The target is a DUF2284 domain-containing protein: MEKILPVKGELSIDMRARQWCELPYPNHPKGCPNYNKRKTCPPIVSTVKERFDLQKPLWVGVVDFDLAAHMERMREKHPDWSARQLACVLYWQAGVNRRLKDLTLSFHKKNKGTIYTLCPEAMGVHVLKTMRRLGFNIRRNPTQIVYKVSLIGYPK

The starting design is a 65-residue minibinder: QTLEELFEKTYREHPDEFAEIFEANGFDTGDDPGSITREQFEEVYEYLEREYGDQIPELIEMFLQ

Predicted structure:
């Protein structure tokens, strides 16, 4: 699945989300590993209220990844690996991130004057609440399907 | 021993498993992944540290057993 969806109602905002920017996968770390180290990470990166005009149209880009199917393929190659090794994000996350980027940039290029972020959590967006409000059954620690979410809107 | 030096040692001991990671992240390791140059390794390491941060020690731990 690769979709652009309009955000209906208010965007869910919680500054604690800035610590969750690499959720959702098993063995979730305590927070963003790049916290205070990069322009795209908290607290350096702007908040969503500072960067986006929340009174104008907003969209989310959504891509999915079948983690359970990935783990089955990895088990065929590595029958003696643990579940932690089979689910290791370094084998799959870059590809999912590229799919999200391509989807988001395609929409951005067709919609002049928009801006975007590929990590709305880092800017204080509560992605789980926002996506559940849009009708997704998204989980904090997924075991089968992983979702990656972008935000698109207009500058403040 | 630095984290980068430990990662390189782990890579050289497990070249096929780490070559899969490198290739999944857009780096071509060629026909002999164990023979990539130090410059190629440093480029990949900087990318992986930037993207994964504190997960680098966890990755090393997964393969030192």
């Amino acid at each position: 699945m690769e979709k652009i969806l309009p955000v209906k109602g208010e965007l869910s905002i919680d500054m604690r989300a800035r610590q969750w920017c690499e959720l959702p996968y098993p063995n979730h770390p305590k927070g963003c590993p790049n916290y205070n180290k990069r322009k795209t990470c908290p607290p350096i990166v702007s908040t969503v209220k500072e960067r986006f005009d929340l009174q104008k149209p907003l969209w989310v880009g959504v891509v999915d990844f079948d983690l359970a199917a990935h783990m089955e393929r990895m088990r065929e190659k590595h029958p003696d690996w643990s579940a932690r090794q089979l689910a290791c994000v370094l084998y799959w996350q870059a590809g999912v991130n590229r799919r999200l980027k391509d989807l988001t940039l395609s929409f951005h290029k067709k919609n002049k004057g928009t801006i975007y972020t590929l990590c709305p959590e880092a800017m204080g967006v509560h992605v789980l609440k926002t996506m559940r409000r849009l009708g997704f059954n998204i989980r904090r620690n997924p075991t089968q399907i992983v979702y990656k979410v972008s935000l698109i809107g207009y500058p403040k | 021993q630095t984290l980068e030096e430990l990662f390189e040692k782990t890579y050289r001991e497990h070249p096929d498993e780490f070559a899969e990671i490198f290739e999944a992240n857009g780096f071509d390791t060629g026909d002999d992944p164990g023979s990539i140059t130090r410059e190629q390794f440093e480029e990949v390491y900087e990318y992986l540290e930037r993207e994964y941060g504190d997960q680098i020690p966890e990755l090393i731990e997964m393969f030192l057993q």

The site centers on a largely hydrophobic patch formed by the target's Trp81, Cys88, Val89, Leu90 and Tyr91. Around it lie the positively charged Arg38, Lys77 and Arg84, and a loop carrying Pro33 and Asn34. The binder meets this surface with helices 2, 3 and 4.

All structures and outcomes described here are computed predictions, and none has been measured in the lab. Each trial alters the best design so far, called the reference, and is judged against it.

## Trial 1: E17L+Y47D+E58Y

Binder Glu17, in helix 2, rests against target Trp81 and makes a backbone hydrogen bond to target Tyr91. Binder Tyr47 in helix 3 and Glu58 in helix 4 only graze the target's Ala94 and Arg84, respectively.

Predicted affinity decreases, and the starting design remains the reference. The variant has no reliable placement on the target, so contacts cannot show which change is responsible.

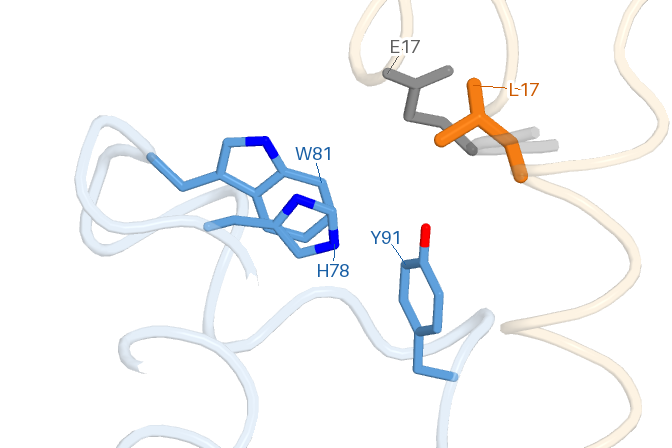
E17L beside target His78, Trp81 and Tyr91, with the old side chain in gray, the new one in orange and target residues in blue. Each close-up shows one of several predicted models, with close polar atoms joined by dashes; the description keeps to bonds found in a majority of the models.

## Trial 2: I21M+R50A+D54V

Binder Ile21, in helix 2, lies on target Leu90 and Tyr91. Binder Arg50, in helix 3, makes backbone hydrogen bonds to target Asn34 and Arg38, with its positive charge close to that arginine's. The binder's loop residue Asp54 touches target Pro33.

The combination comes out ahead in the prediction and becomes the reference. Met21 keeps both hydrophobic partners, Ala50 keeps the bond to Arg38, and Val54 sits on Pro33 with a backbone hydrogen bond to Asn34. The binder shifts, gaining contacts along helix 3 and losing some along helix 4. Relief of charge repulsion may help, although no change is tested alone.

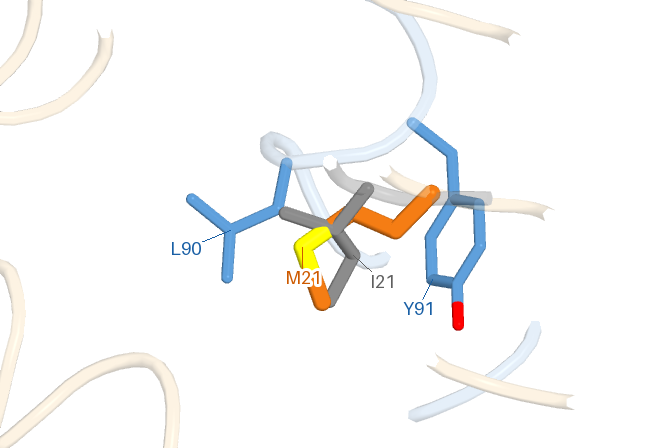
I21M with target Leu90 and Tyr91.

## Trial 3: F7L+E17D

Binder Phe7, in helix 1, has no lasting contact with the target, while binder Glu17 still meets target Trp81 and Tyr91.

Predicted affinity decreases sharply, and the pair is dropped. No dependable bound arrangement emerges. Aspartate keeps glutamate's charge but is one carbon shorter, so it may offer Trp81 less nonpolar surface. An effect of Leu7 on the binder's fold is also possible.

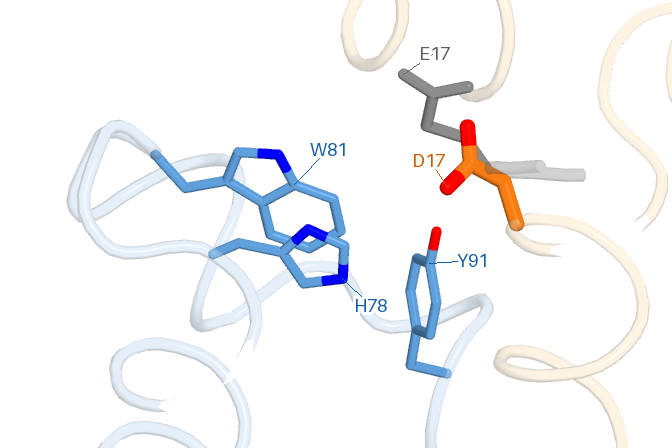
E17D near target His78, Trp81 and Tyr91.

## Trial 4: M21I+L59F+F63Y

Binder Met21 covers target Leu90 and Tyr91. In helix 4, binder Leu59 touches target Val89 and Leu90, and binder Phe63 nestles among target Trp81, Gln85, Cys88 and Tyr91, with a backbone hydrogen bond to Gln85.

These changes are predicted to destabilize the complex greatly, so the reference stands. The variant's position is uncertain. Since the starting design accommodates Ile21, suspicion falls more on the bulk of Phe59 or the hydroxyl of Tyr63.

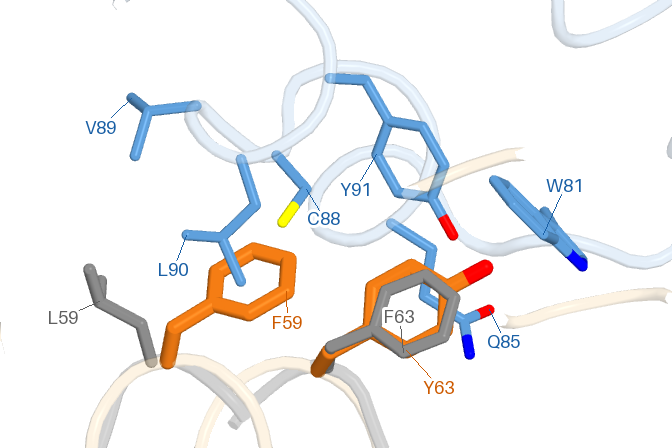
F63Y+L59F, overlaid on the earlier design's pose, with target Trp81, Gln85, Cys88, Val89, Leu90 and Tyr91.

## Trial 5: V54H+E58L+F63S

Binder Val54 contacts target Pro33 and Asn34, and binder Glu58 leans on target His28 and hydrogen-bonds to it. The binder's Phe63 sits in the hydrophobic patch.

The variant comes out far behind in the prediction and is discarded, with no convincing binding mode. Small, polar serine probably cannot replace the phenyl ring's packing, though the other changes may also contribute.

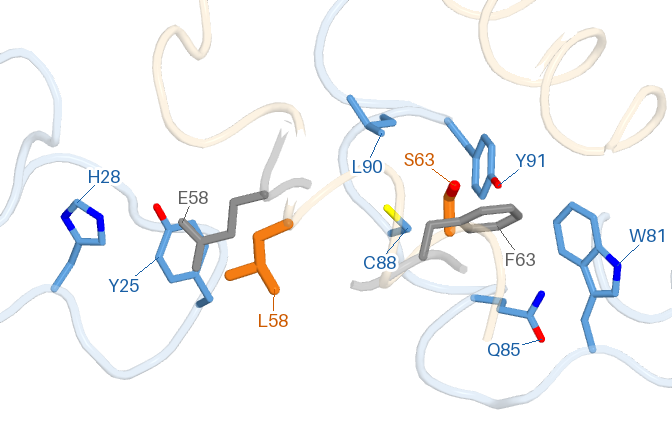
F63S+E58L with target residues including His28, Trp81, Gln85, Cys88 and Tyr91.

## Trial 6: E17P

Proline replaces binder Glu17, the neighbor of target Trp81 and Tyr91, removing a charge and restricting the backbone.

Predicted affinity decreases, and the reference keeps its glutamate. Pro17 preserves both local interactions, but the binder shifts. Its Met62 gains contacts with target Gln85 and Cys88, while its Tyr47 and Glu51 lose theirs with target Ala94, Asn97 and Arg98. The contacts at position 17 itself do not explain the decline.

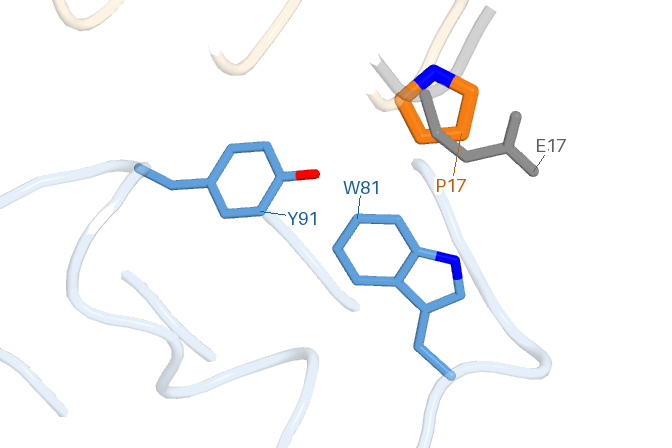
E17P with target Trp81 and Tyr91.

## Trial 7: F7L+E17P

The same change at binder Glu17, beside target Trp81 and Tyr91, now comes with leucine in place of binder Phe7, which has no regular target partner.

Predicted affinity is essentially unchanged, and the reference stays. Leu7 remains off the interface, Pro17 retains the local contacts, and the binder again trades helix 3 contacts for ones at Met62. Because trial 3 also contains Leu7, its steep decline now points toward Asp17.

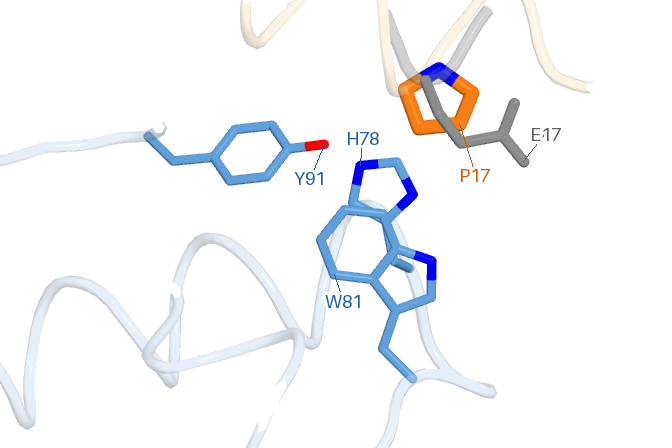
E17P alongside target His78, Trp81 and Tyr91.

## Trial 8: E8F+R12K

Binder Glu8 and Arg12 both belong to helix 1, and neither touches the target consistently.

The pair is predicted to stabilize the complex and is carried forward. Phe8 and Lys12 make no lasting target contact either, yet the binder moves. Its Glu61 forms a salt bridge with target Arg84 and its Met62 engages target Arg84 and Gln85, while its Tyr47 and Glu51 lose contacts. An indirect effect on how the helices sit together is plausible, but the contacts do not establish a cause.

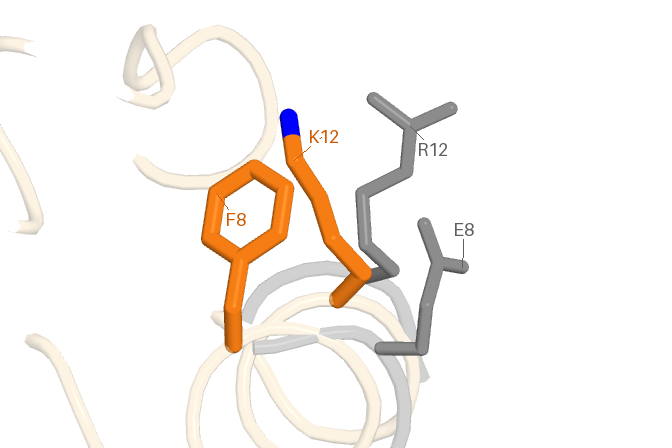
E8F+R12K, with the old binder overlaid on the new pose and no target residue near enough to draw.

## Trial 9: A50Y+F63S

In the new reference, binder Ala50 only brushes target Asn34 and Arg38, and binder Phe63 rests on target Trp81.

A large decrease in predicted affinity follows, and neither change is kept. The binder cannot be placed reliably. Serine at 63 is shared with trial 5, which suggests that losing the ring is costly, although Tyr50 could also crowd the target's loop.

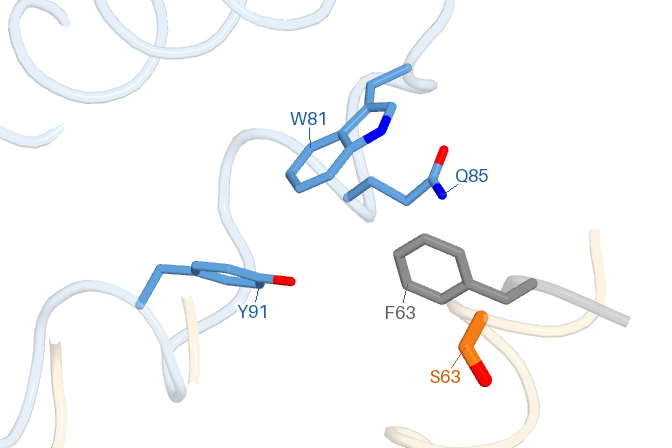
F63S, overlaid on the earlier design's pose, with target Trp81, Gln85 and Tyr91.

## Trial 10: E20F+N25W

In helix 2, binder Glu20 forms a salt bridge with target Lys77, hydrogen-bonds to target His78 and lies against target Tyr91. Binder Asn25 hydrogen-bonds to the backbone of target Leu90.

The prediction puts this variant far behind, leaving the reference in place. Its bound geometry is unresolved. A likely reason is that two bulky aromatic groups cannot reproduce the specific polar interactions they displace.

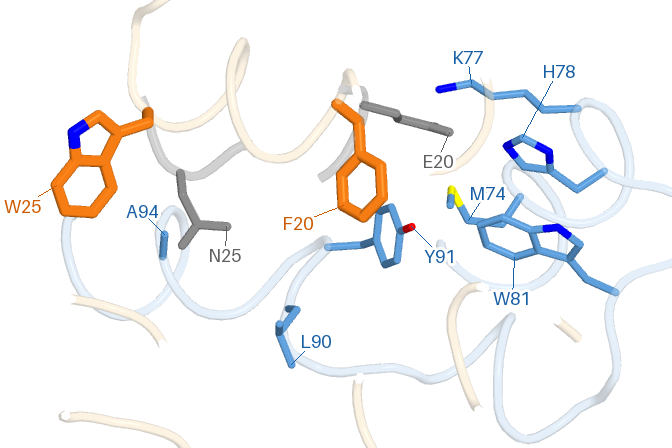
E20F+N25W, overlaid on the earlier design's pose, with target residues including Lys77, His78, Leu90 and Tyr91.

## Trial 11: N25V+V54E

Binder Asn25 supplies the hydrogen bond to target Leu90, while binder Val54 has no persistent partner in this reference.

The changes are predicted to destabilize the complex and are set aside. Val25 only skims target Leu90 and Ala94, Glu54 touches target Pro33, and binder Gln55 reaches target His28. Valine's side chain cannot donate a hydrogen bond, and that loss may outweigh the added contacts.

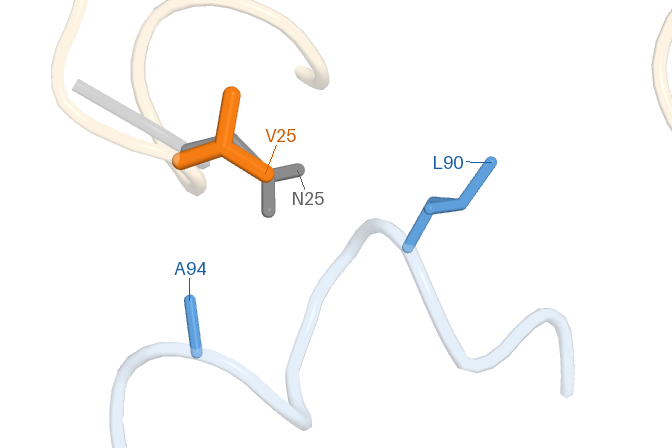
N25V with target Leu90 and Ala94.

## Trial 12: E61D+F63L

Two helix 4 side chains become smaller. Binder Glu61 has a salt bridge with target Arg84, and binder Phe63 contacts target Trp81.

Predicted affinity decreases steeply, so the reference holds. Asp61 has no stable target contact, and Leu63 meets target Tyr91 instead of Trp81. Both substitutions look conservative, but the shorter side chains may lack the reach to hold the original partners.

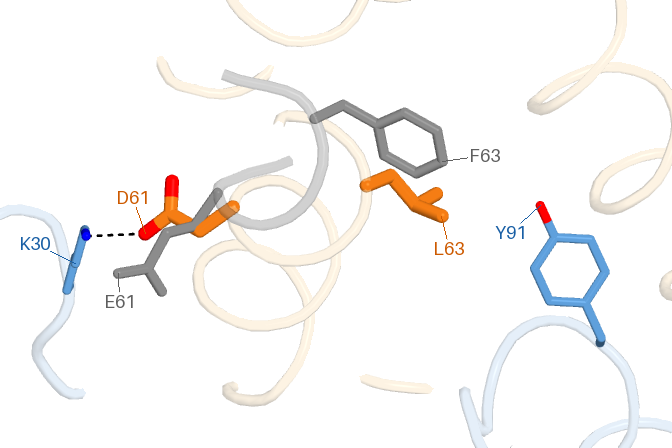
F63L+E61D, with the old binder overlaid on the new pose, near target Lys30 and Tyr91.

## Trial 13: M21I+A24W+L59V

Binder Met21 lies over target Leu90 and Tyr91, and binder Ala24, a turn along helix 2, also meets Tyr91. Binder Leu59 lightly touches target Cys88, Leu90 and Tyr91.

This set is predicted to destabilize the complex severely and is not retained. No trustworthy pose is found. Tryptophan may be too large for alanine's place against Tyr91, but its effect cannot be separated from the others.

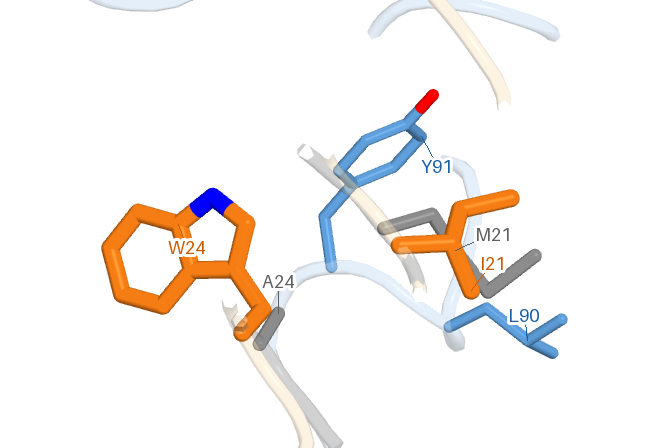
M21I+A24W with target Leu90 and Tyr91.

## Trial 14: M21Q+Y52W

Binder Met21 and Tyr52, the latter in helix 3, both contact target Leu90. They also touch the target's Tyr91 and Val89, respectively.

The pair comes out far behind in the prediction and is dropped. With no clear bound structure, any explanation is tentative: glutamine brings a polar amide to a hydrophobic surface, and tryptophan may not fit the tyrosine's space.

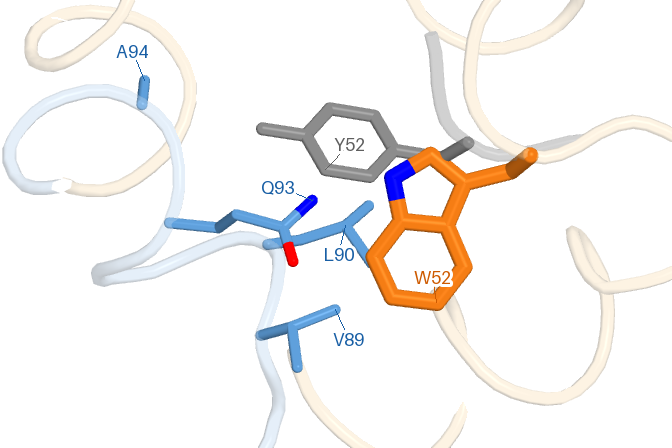
Y52W, overlaid on the earlier design's pose, with target Val89, Leu90, Gln93 and Ala94.

## Trial 15: E17Q+E20L+F63Y

Binder Glu17 and Phe63 both touch target Trp81, while binder Glu20 engages target Lys77, His78 and Tyr91.

Predicted affinity decreases greatly, and the reference is unchanged. The variant settles into no credible position. Leu20 cannot form a salt bridge, and Tyr63 adds a hydroxyl to a mostly nonpolar setting, so either may be at fault, echoing trials 10 and 4.

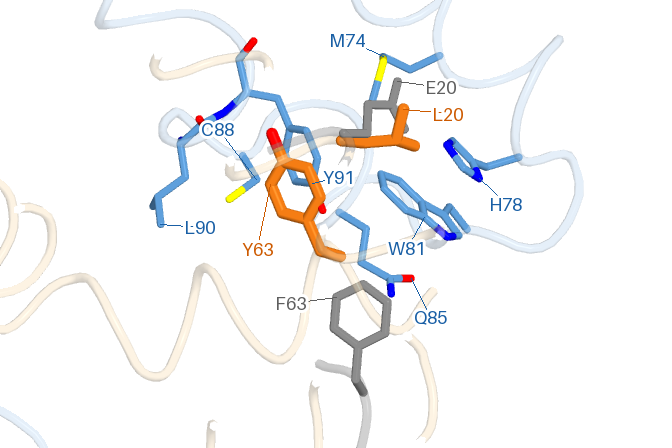
E20L+F63Y, overlaid on the earlier design's pose, with target residues including Met74, His78, Trp81 and Tyr91.

## Trial 16: E17P

Binder Glu17 still contacts target Trp81 and Tyr91. The change repeats trial 6, now in a binder carrying Phe8 and Lys12.

Predicted affinity increases, and the variant becomes the reference. Pro17 keeps both local interactions. Binder Tyr52 gains target Gln93, binder Leu59 gains target Val89, and binder Glu58 takes over from Glu61 in the salt bridge with target Arg84. Proline may suit this background because the helix 3 contacts it displaces in trial 6 are already gone.

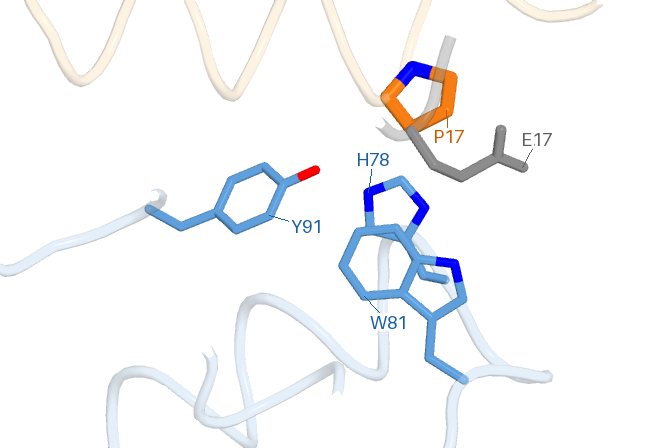
E17P next to target His78, Trp81 and Tyr91.

## What this target wants from a binder

The best design comes from trial 16 and carries E8F+R12K+E17P+I21M+R50A+D54V. It comes out far ahead of the start in the prediction, with a confidently modeled interface.

Its sequence is: QTLEELFFKTYKEHPDPFAEMFEANGFDTGDDPGSITREQFEEVYEYLEAEYGVQIPELIEMFLQ

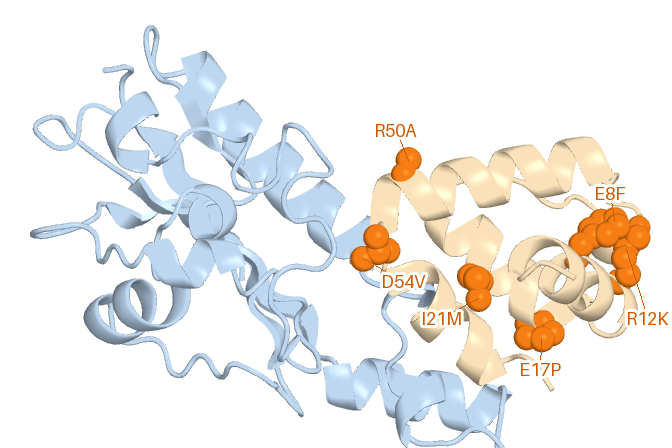
The whole final complex, with the target in pale blue, the binder in pale orange and side chains that differ from the start as orange spheres.

The predictions favor closely fitted hydrophobic side chains over the target's Trp81, Val89, Leu90 and Tyr91. The binder supplies flexible Met21, small Ala24, aromatic Tyr52, aliphatic Leu59 and the phenyl ring of Phe63, with Met62 alongside at target Arg84 and Gln85. Every variant replacing Phe63 falls far behind, though always with other changes present. Binder Pro17 is favored only once Phe8 and Lys12 are in place, so residues off the interface matter too.

Around this patch, the favored design places acidic side chains at binder positions 20 and 58, facing target Lys77 and Arg84, and a hydrogen-bond donor at 25 for the backbone of target Leu90. Uncharged Ala50 and Val54 meet the target's loop near Arg38 and Pro33. As far as combined changes can show, the predictions argue against extra bulk at binder positions 24, 52 and 59, polar groups at 21 and 63, a smaller side chain at 63, aspartate at 17, and hydrophobic replacements for Glu20 and Asn25.